# Side-chain swaps in an antibody Fv modelled against a bacterial globin

The starting design was an antibody Fv set against a globin from Pseudomonadota. Its structures, and every effect on binding described here, were computed rather than measured.

Target: MSRDSLRALVHAFYADVRRDAALAPVFDAAIGAHWETHLERMVEFWCTMMLDTRSFSGSVFGTHMQLKGVEPVHFERWMSLWYRHTAAGFEATDRKQLREKAEMIGRSLFLGFFSTPAKFIADDDGRVVVERC

Starting design: VH: QVQLVQSEAEVKKPGSSVKVSCKASGGDTEYTIISWVRQAPGQGLEWMGGIFIFNGRANYAQKFQGRVTITADKSTSTAYMELSSLRSEDTAVYYCARSEISGYYVPLLLNDYWGQGTLVTVSS VL: DIQMTQSPSSLSASVGDRVTITCRASQSVDYYLNWYQQKPGKAPKLLIYAADKLESGVPSRFSGSGSGTDFTLTISSLQPEDFATYYCQQLWSTPWTFGQGTKVEIK

Folding the sequences together gives this model.
Amino acid sequence: MSRDSLRALVHAFYADVRRDAALAPVFDAAIGAHWETHLERMVEFWCTMMLDTRSFSGSVFGTHMQLKGVEPVHFERWMSLWYRHTAAGFEATDRKQLREKAEMIGRSLFLGFFSTPAKFIADDDGRVVVERC
Amino acid sequence: QVQLVQSEAEVKKPGSSVKVSCKASGGDTEYTIISWVRQAPGQGLEWMGGIFIFNGRANYAQKFQGRVTITADKSTSTAYMELSSLRSEDTAVYYCARSEISGYYVPLLLNDYWGQGTLVTVSS
Amino acid sequence: DIQMTQSPSSLSASVGDRVTITCRASQSVDYYLNWYQQKPGKAPKLLIYAADKLESGVPSRFSGSGSGTDFTLTISSLQPEDFATYYCQQLWSTPWTFGQGTKVEIK
């Protein structure tokens, strides 16, 4: 796992987020014309989490709380896309960590939006559903 | 330093209501859950519910659903817990606790700061 | 609701002893488990969060371990100020339930 592989993951993943009918309006409204800057910040975020580069600073939680129109289905779609994009190109240990860290962050954000924690359940097809807990 | 200061002790009659306040000061309180936890004399800790200050949304333990109301005033960083239809078994110390939501991948709920506690005595 | 069961309910120990307290969840709580210390007349104090992470300012003689359903708080060498009641709390599923407590008394 390297900066290059994480950059490839982030760019491919967010390309699909921007084409998703439910996710696109939420992210485009918040990011607007600043997508390139946002993607570079997300690359550094994941490098910090996976490679300990310490190259990201800022409030992931606070930034997401500014999003409007967020619903539980958005978490299901986001996590399903993340599962799809982490299915190949990573060793099993790295893939597990990428998914676990995304779920920990998603659980935090879900608690902020909906006042209850979330559990993410992937089915055999890689589709993720959210369960309130 | 972060501080949680609670309102003073109260003596109440059965059937009445009590409203306890918890004012957070110092530090960043915007992305904070205030939990309410009670402890009857000689007993353990019991989570009652919590509120996310940022959006005012509360979550309640089912045991207290219908009797407890948790609210917040974001402008003063103050949370309130109101318990109605009081009974003698509601006699307890009522604590508030701050739960910081981590902005990274760290688990969410620290309960790192607690109020001093408010004794509510329910007596005829 | 997730039930949290602590063992033992009380124990007597001497200064310098190694003390182990366990907490069992009725279903998996992953790593969402905190430990607290409470002295009489005082609010609880956070010791350990996320099962094994030491809170700032807590002495290194305290440690936590476990995941899923079985968790342990260890005090490697008991000090006079450690005589207190200890609670676990799960933060996986609301209501965020506590264990019944473990009282550590001087022998």
């Amino acid at each position: 796992m390297s900066r290059d592989s994480l950059r490839a993951l982030v760019h491919a993943f967010y390309a699909d987020v921007r084409r998703d009918a439910a996710l696109a309006p939420v992210f485009d409204a918040a990011i607007g014309a600043h997508w390139e800057t946002h993607l570079e910040r997300m690359v550094e975020f994941w490098c910090t989490m996976m490679l300990d580069t310490r190259s990201f600073s800022g409030s992931v939680f606070g930034t997401h709380m500014q999003l409007k129109g967020v619903e539980p289905v958005h978490f299901e779609r986001w996590m399903s896309l993340w599962y799809r994009h982490t299915a190949a190109g990573f060793e099993a240990t790295d893939r597990k960590q990428l998914r676990e860290k995304a779920e920990m962050i998603g659980r935090s954000l879900f608690l902020g939006f909906f006042s209850t924690p979330a559990k993410f359940i992937a089915d055999d097809d890689g589709r993720v559903v959210v369960e309130r807990c | 330093q972060v501080q949680l200061v609670q309102s003073e002790a109260e003596v109440k009659k059965p059937g009445s209501s009590v409203k306890v306040s918890c004012k957070a000061s110092g530090g960043d309180t915007e992305y904070t859950i205030i939990s309410w936890v009670r402890q009857a004399p000689g007993q353990g800790l019991e989570w009652m519910g919590g509120i996310f200050i940022f959006n005012g949304r509360a979550n309640y333990a089912q045991k207290f659903q219908g009797r407890v109301t948790i609210t917040a005033d974001k402008s003063t960083s103050t949370a309130y817990m109101e318990l109605s239809s009081l009974r003698s078994e509601d006699t307890a110390v009522y604590y508030c606790a701050r739960s910081e939501i981590s902005g990274y991948y760290v688990p969410l709920l620290l309960n790192d700061y607690w109020g001093q506690g408010t004794l509510v005595t329910v007596s005829s | 609701d997730i039930q949290m069961t602590q063992s033992p309910s009380s124990l007597s120990a001497s200064v310098g002893d190694r003390v182990t307290i366990t907490c069992r969840a009725s279903q998996s709580v992953d790593y969402y488990l905190n430990w607290y210390q409470q002295k009489p007349g005082k609010a609880p104090k956070l010791l350990i969060y996320a099962a094994d992470k030491l809170e700032s300012g807590v002495p290194s003689r305290f440690s936590g371990s476990g995941s899923g359903t079985d968790f342990t708080l260890t005090i490697s060498s008991l000090q006079p100020e450690d005589f207190a009641t200890y609670y676990c709390q799960q933060l996986w599923s609301t209501p965020w339930t506590f264990g019944q407590g473990t009282k550590v008394e001087i022998k």

Numbering is sequential along each chain. H: and L: mark the heavy and light chains, and unprefixed residues belong to the target.

The heavy chain covered a largely hydrophobic helical surface. H:Y31 of CDR-H1 and H:F52 and H:F54 of CDR-H2 gathered around F61 and M65, while H:N55, H:R57 and H:N59 hydrogen-bonded to the backbone between G112 and S115. From CDR-H3, H:I101 met F61, and H:Y104 and H:Y105 reached the patch formed by F45, T48, M49 and F56. The light chain held R107, L111, P117, K119 and the terminal C133, mainly through CDR-L3.

Each candidate was built on the best design so far, called the baseline, and compared with it. Swaps came in groups, so their individual effects can only be inferred.

## Candidate 1

H:I33→L + H:I101→W + L:Y32→W left the prediction essentially unchanged, and the baseline stayed. The tryptophans kept their predecessors' partners, F61 for H:101 and R107 for L:32, so the larger rings found nothing new. The CDR-H1 leucine only grazed L111, although H:F52 now reached that residue.

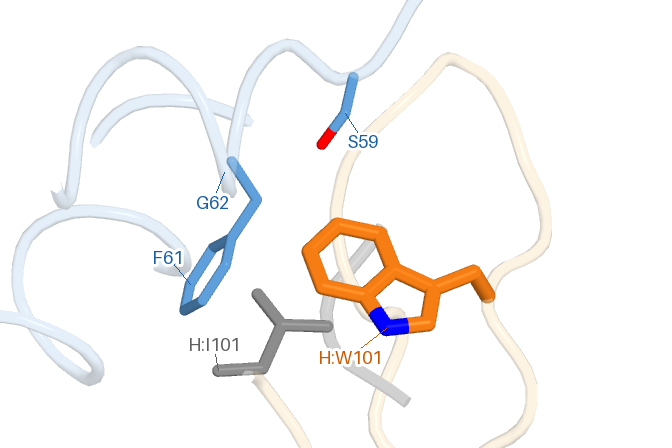
H:I101→W near S59, F61 and G62, with the old binder laid onto the new pose, the old side chain gray, the new one orange and the target blue. Here and below, any dashes link polar atoms that lie close in one sampled model; the discussion ignores those that don't recur across predictions.

## Candidate 2

With H:I101→F + H:S102→T + L:S93→D, the modelled interface deteriorated sharply. Previously, the two CDR-H3 residues had lain at F61 and L:S93 had hydrogen-bonded to the backbone of C133. The variant could not be placed reliably, so no contacts explain its failure, and it was discarded.

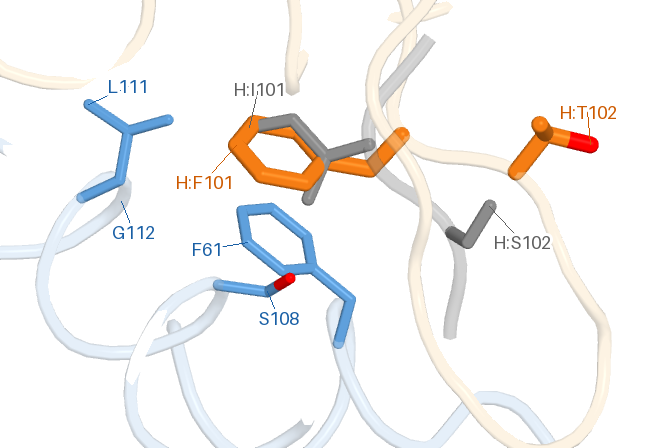
H:I101→F + H:S102→T, shown with F61, S108, L111 and G112.

## Candidate 3

H:F52→V + H:F54→V + H:N55→R came out ahead in the prediction and became the baseline. H:V52 gave up the phenylalanine's contacts with F61 and M65, kept G112 and added S115, while H:V54 still reached M65. Where the asparagine had hydrogen-bonded to the G112 backbone, H:R55 bonded to that of M65 and lay along M65 and F113.

Arginine combines a long nonpolar stem with a hydrogen-bonding tip, and the smaller valines may have given it room in CDR-H2.

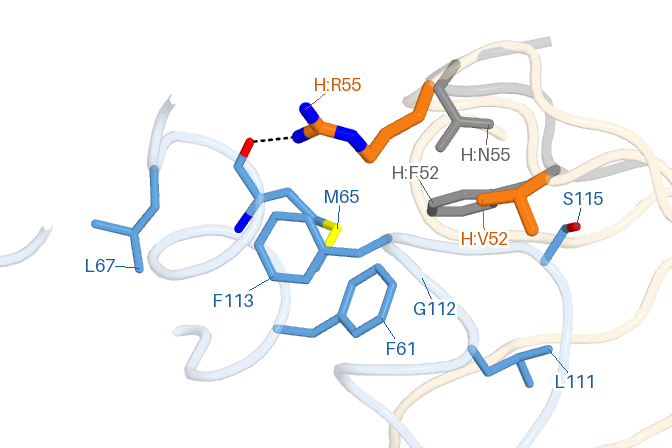
H:F52→V + H:N55→R among F61, M65, G112, F113 and S115.

## Candidate 4

A predicted gain followed from H:I101→L + H:S102→D + H:Y105→L, and these CDR-H3 swaps were carried forward. H:L101 kept F61 but released S108. H:D102 stayed against F61 and added a hydrogen bond to S59, whose hydroxyl is a natural partner for a carboxylate. H:L105 extended the tyrosine's contacts with T48 and M49 to F45 and F56, suggesting that a branched aliphatic side chain fitted this nonpolar patch well.

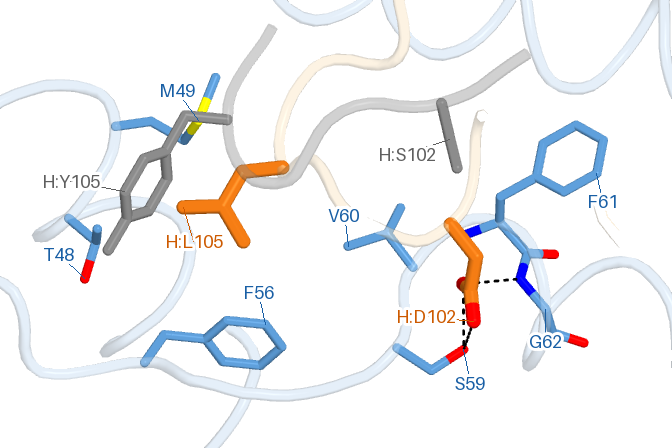
H:Y105→L + H:S102→D with T48, M49, F56, S59 and F61.

## Candidate 5

H:V54→I + H:L101→Y + L:Y31→D was predicted to destabilize the complex and was dropped. H:I54 and H:Y101 retained M65 and F61 respectively, while L:D31 in CDR-L1 lost the tyrosine's faint touch on M104. The unchanged H:D102 let go of both S59 and F61, perhaps displaced by the new ring beside it.

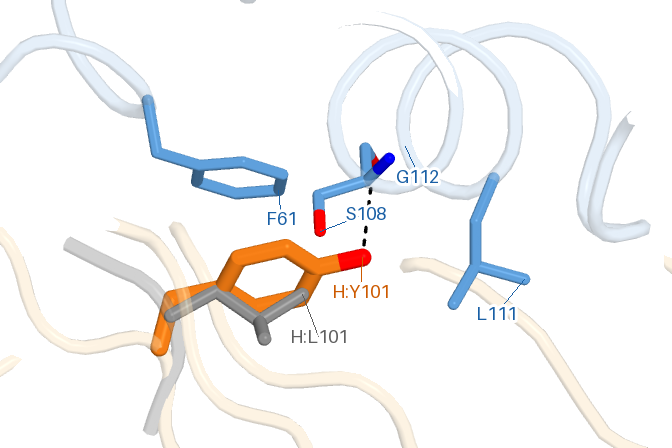
H:L101→Y near F61, S108, L111 and G112.

## Candidate 6

H:R57→I + H:D102→W + L:Y32→W came out behind in the prediction, leaving the baseline in place. H:I57 rested against S115 but could not replace the arginine's hydrogen bond to the F113 backbone. H:W102 spread across V60, F61, I105 and S108 at the cost of the S59 bond, and L:W32 simply kept R107. The added nonpolar contact may not have repaid the lost polar interactions.

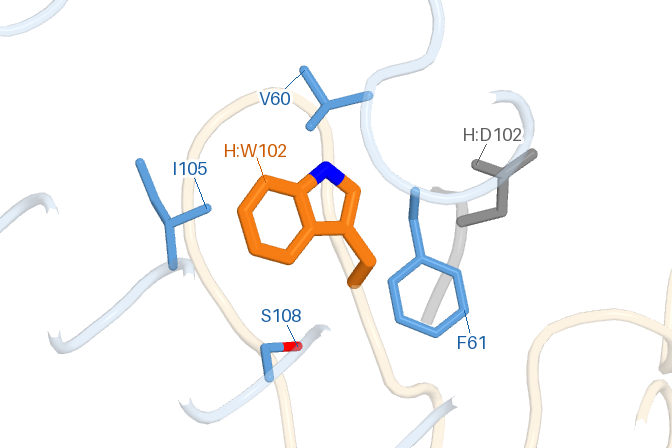
H:D102→W with V60, F61, I105 and S108, the old binder laid onto the new pose.

## Candidate 7

A large predicted loss ruled out H:R57→W + H:A58→H + H:L105→K. H:W57 preserved the F113 backbone bond, and H:H58 remained as marginal to S115 as the alanine had been. H:K105, however, withdrew from F45, T48, M49 and F56. A charge is costly to bury in such a patch, which makes the lysine a plausible contributor.

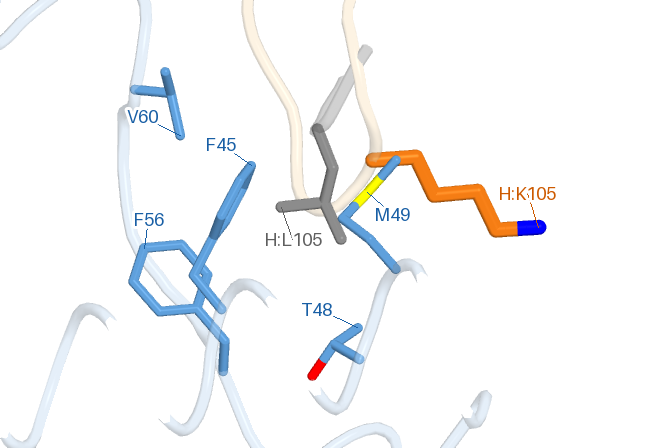
H:L105→K at F45, T48, M49 and F56.

## Candidate 8

The modelled interface deteriorated under H:L105→Y + L:L91→T + L:W92→Q, and the swaps were not kept. The restored tyrosine traded M49 for V60 and made backbone hydrogen bonds around F56, V60 and F61. In CDR-L3, L:T91 kept its backbone bond to R107, and L:Q92 hydrogen-bonded to R107 without the tryptophan's packing there. The pose also shifted, parting H:L101 from F61 and H:Y31 from M65, which may have outweighed the new bonds.

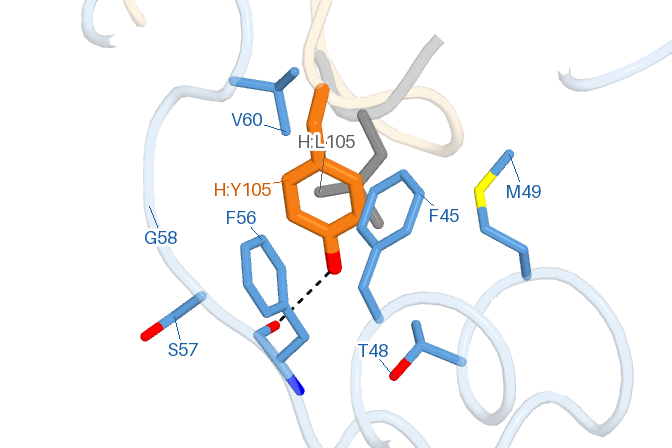
H:L105→Y beside F45, T48, M49, F56 and V60.

## Candidate 9

For H:L109→Y + L:Y31→M + L:S93→R the prediction was about level, so the baseline stood. H:Y109, in CDR-H3, added R107 and S108 to the leucine's L111 contact, hydrogen-bonding to S108. L:M31 settled against M104, and L:R93 exchanged the C133 backbone bond for a salt bridge with E131. Elsewhere H:L105 lost F56. The contacts do not show why these additions brought no net benefit.

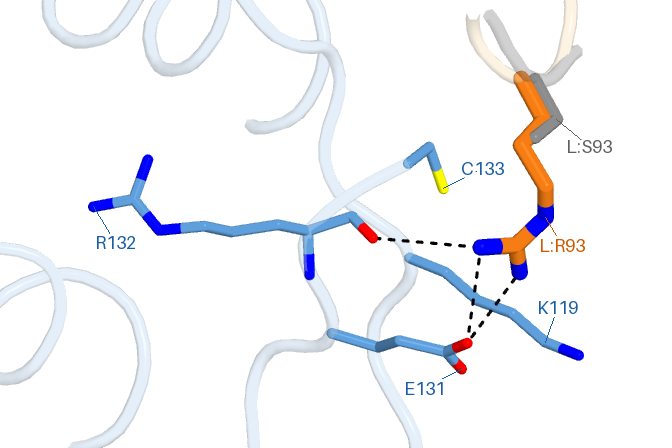
L:S93→R near K119, E131, R132 and C133.

## Candidate 10

H:Y31→N + H:D102→Y + L:Y32→D gave a predicted loss and was set aside. H:N31 kept F61 but no longer covered G62 and M65. H:Y102 lost the S59 bond and merely brushed F61 and S108. L:D32 replaced aromatic packing against R107 with a salt bridge, which apparently could not offset the thinner coverage around F61.

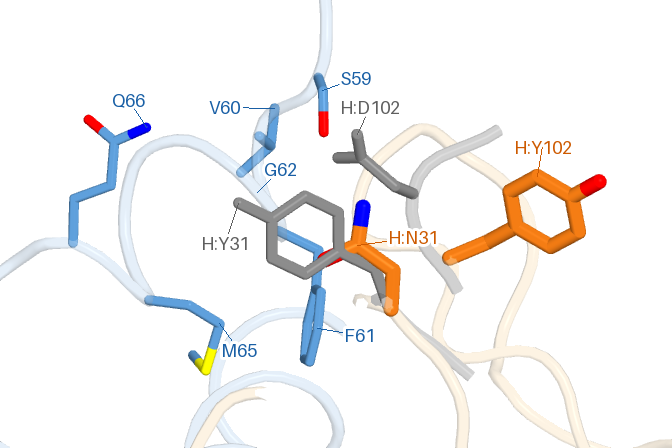
H:D102→Y + H:Y31→N with S59, F61, G62 and M65.

## Candidate 11

H:L109→E + L:L91→N + L:T94→V fell far behind in the prediction and was rejected. H:E109 formed a salt bridge with R107 while still touching L111, and L:N91 kept the backbone bond to R107. L:V94 met P117 and retained the main-chain pairing with C133, but lacked the threonine's hydroxyl bond to it. That loss, or the replacement of two leucines with polar groups, may account for the decline.

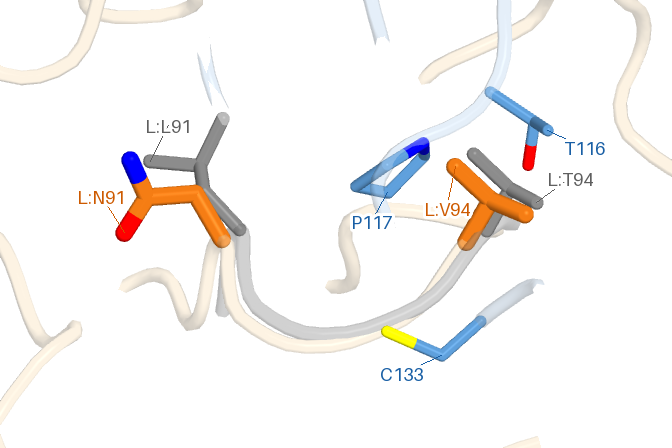
L:T94→V + L:L91→N, shown with T116, P117 and C133.

## Candidate 12

H:R57→P + H:Y104→G + L:S93→R was predicted to destabilize the complex severely, and the baseline held. H:P57 exchanged the F113 bond for a backbone bond to S115, H:V54 lost M65, and glycine, like the tyrosine, only skimmed V60. L:R93 again bridged to E131, as in the neutral candidate 9. Suspicion therefore fell on the heavy chain, where proline and glycine could each have altered a loop's shape.

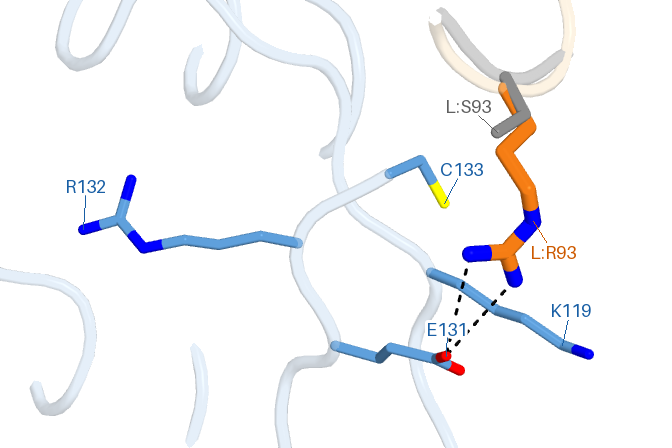
L:S93→R with K119, E131 and C133.

## Candidate 13

H:D102→S + H:Y104→A + H:L105→I produced a predicted loss and was not retained. The serine held neither S59 nor F61, and the alanine gave up a slight contact with V60. Isoleucine kept F45, M49 and F56 but missed T48. With so much of the nonpolar patch still covered, the shortened side chains at H:102 and H:104 seemed the likelier causes.

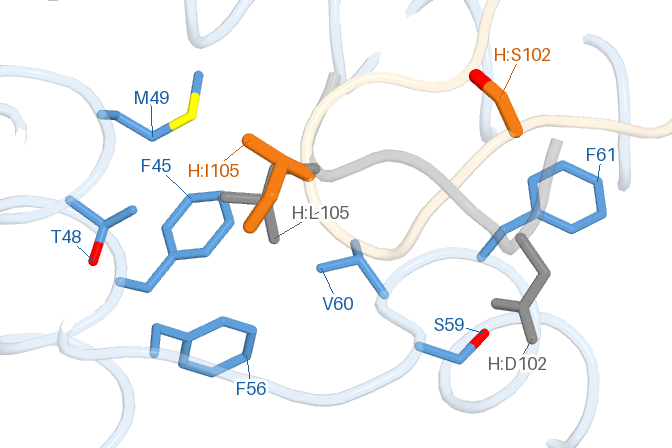
H:L105→I + H:D102→S among F45, T48, M49, F56, S59 and F61.

## Candidate 14

Neither gain nor loss was predicted for H:L105→T + H:V106→W + H:P107→Y, and the baseline remained. H:T105 abandoned the leucine's patch entirely. H:W106 contacted V60, I105 and S108 in place of M49 and M104, while H:Y107 met M104 where proline had met S108. The leucine's contacts were thus dispensable here, possibly because the neighbouring aromatics compensated.

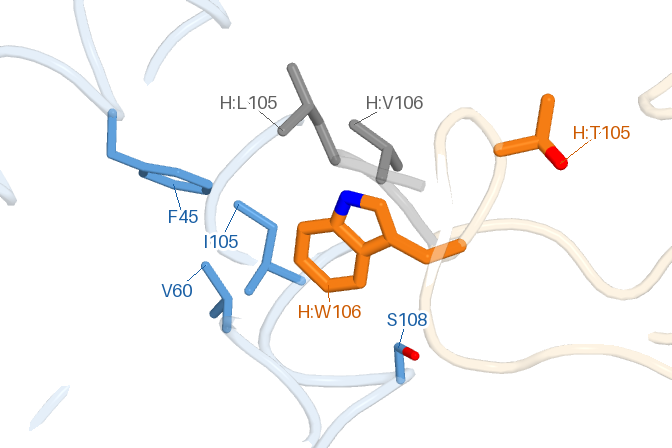
H:V106→W + H:L105→T with F45, V60, I105 and S108, the old binder laid onto the new pose.

## Candidate 15

The modelled interface deteriorated greatly with H:Y104→K + H:L108→D + L:T94→R, which was discarded. Neither new CDR-H3 residue engaged the target, though their predecessors had contributed little or no contact. L:R94 kept the C133 bonds and added one to T116, while L:S93 lost its packing against C133. These changes hardly explain so large a drop; the new charges may have disturbed CDR-H3 itself.

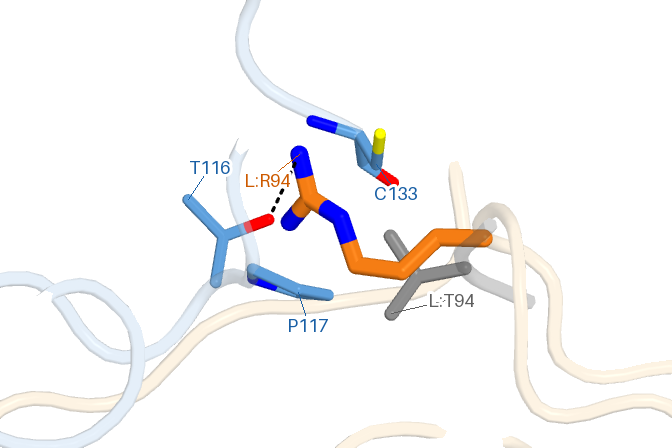
L:T94→R beside T116, P117 and C133.

## Candidate 16

L:W92→Y + L:S93→D + L:W96→G came out far behind in the prediction and went no further. L:Y92 kept K119 and the backbone bond to R107 but lost its packing against the arginine. L:D93 traded the C133 hydrogen bond for a salt bridge with K119. Glycine removed the ring that had covered L111 and P117, probably leaving a gap, and even H:D102 on the other chain detached from S59 and F61.

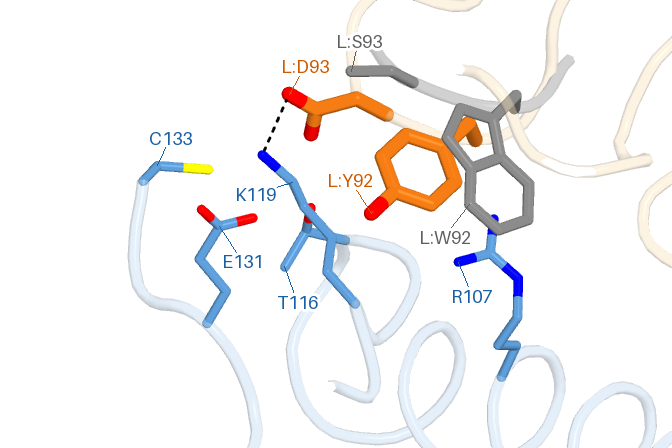
L:W92→Y + L:S93→D with R107, K119 and C133.

## Candidate 17

H:R57→K + H:P107→F + H:L108→Y was predicted to stabilize the complex and became the baseline. H:K57 lay along F114 and S115 instead of bonding to the F113 backbone. Where proline had reached only S108, H:F107 also met F45, V60, M104 and I105, and H:Y108 brought a previously idle position against M104.

H:L105 lost M49 and F56, and H:V106 lost M49. The phenyl ring, bridging several nonpolar side chains, plausibly more than made up for this.

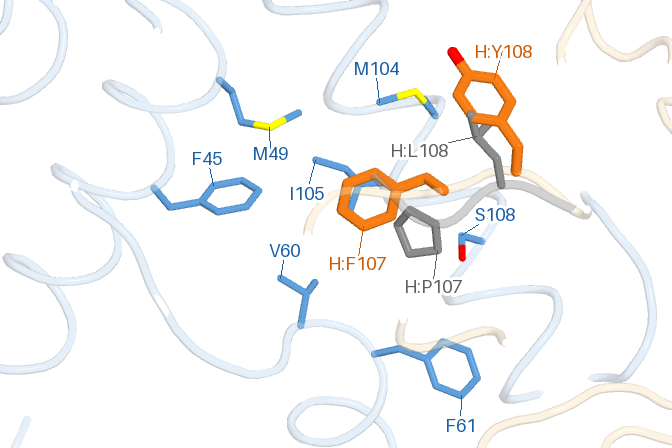
H:P107→F + H:L108→Y among F45, V60, M104, I105 and S108.

## The final design and the target's preferences

Candidate 17 was the best design overall, combining its swaps with those of candidates 3 and 4 and leaving the light chain unchanged. It showed a large predicted gain over the start, with a confidently modelled interface.

Final design: VH: QVQLVQSEAEVKKPGSSVKVSCKASGGDTEYTIISWVRQAPGQGLEWMGGIVIVRGKANYAQKFQGRVTITADKSTSTAYMELSSLRSEDTAVYYCARSELDGYLVFYLLNDYWGQGTLVTVSS VL: DIQMTQSPSSLSASVGDRVTITCRASQSVDYYLNWYQQKPGKAPKLLIYAADKLESGVPSRFSGSGSGTDFTLTISSLQPEDFATYYCQQLWSTPWTFGQGTKVEIK

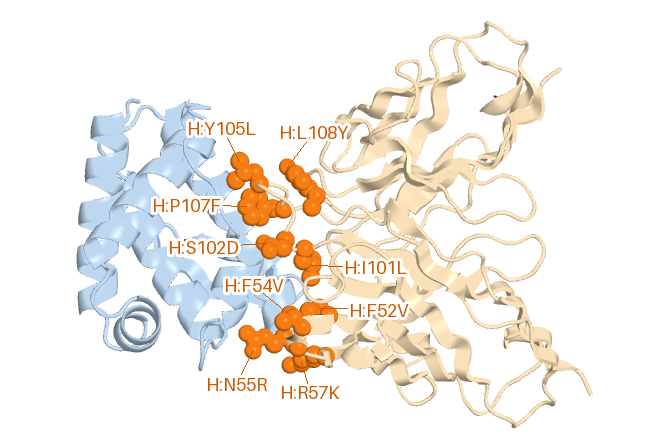
The whole final complex, with the target pale blue, the binder pale orange and side chains that differ from the start as orange spheres.

The predictions favored nonpolar CDR-H3 side chains against the helical face: leucine at H:101 for F61, at H:105 for F45 and at H:109 for L111, with aromatics at H:107 and H:108 toward V60, M104 and I105. Beside these, they favored H:Y31 over F61 and M65, and aspartate at H:102, bonded to S59 and the backbone of F61 and G62. In CDR-H2, the preferred combination was valines at H:52 and H:54 with long basic side chains at H:55 and H:57, along M65 and F113 to S115.

On the light chain, the predictions favored keeping L:Y32 and L:W92 against R107, L:W96 over L111 and P117, and the hydroxyls of L:S93 and L:T94 at C133. They argued against charge at H:105, stripping L:96, and replacing H:D102 or H:Y104, although each was tested only alongside other swaps. No candidate that introduced a salt bridge to R107, K119 or E131 came out ahead in the prediction.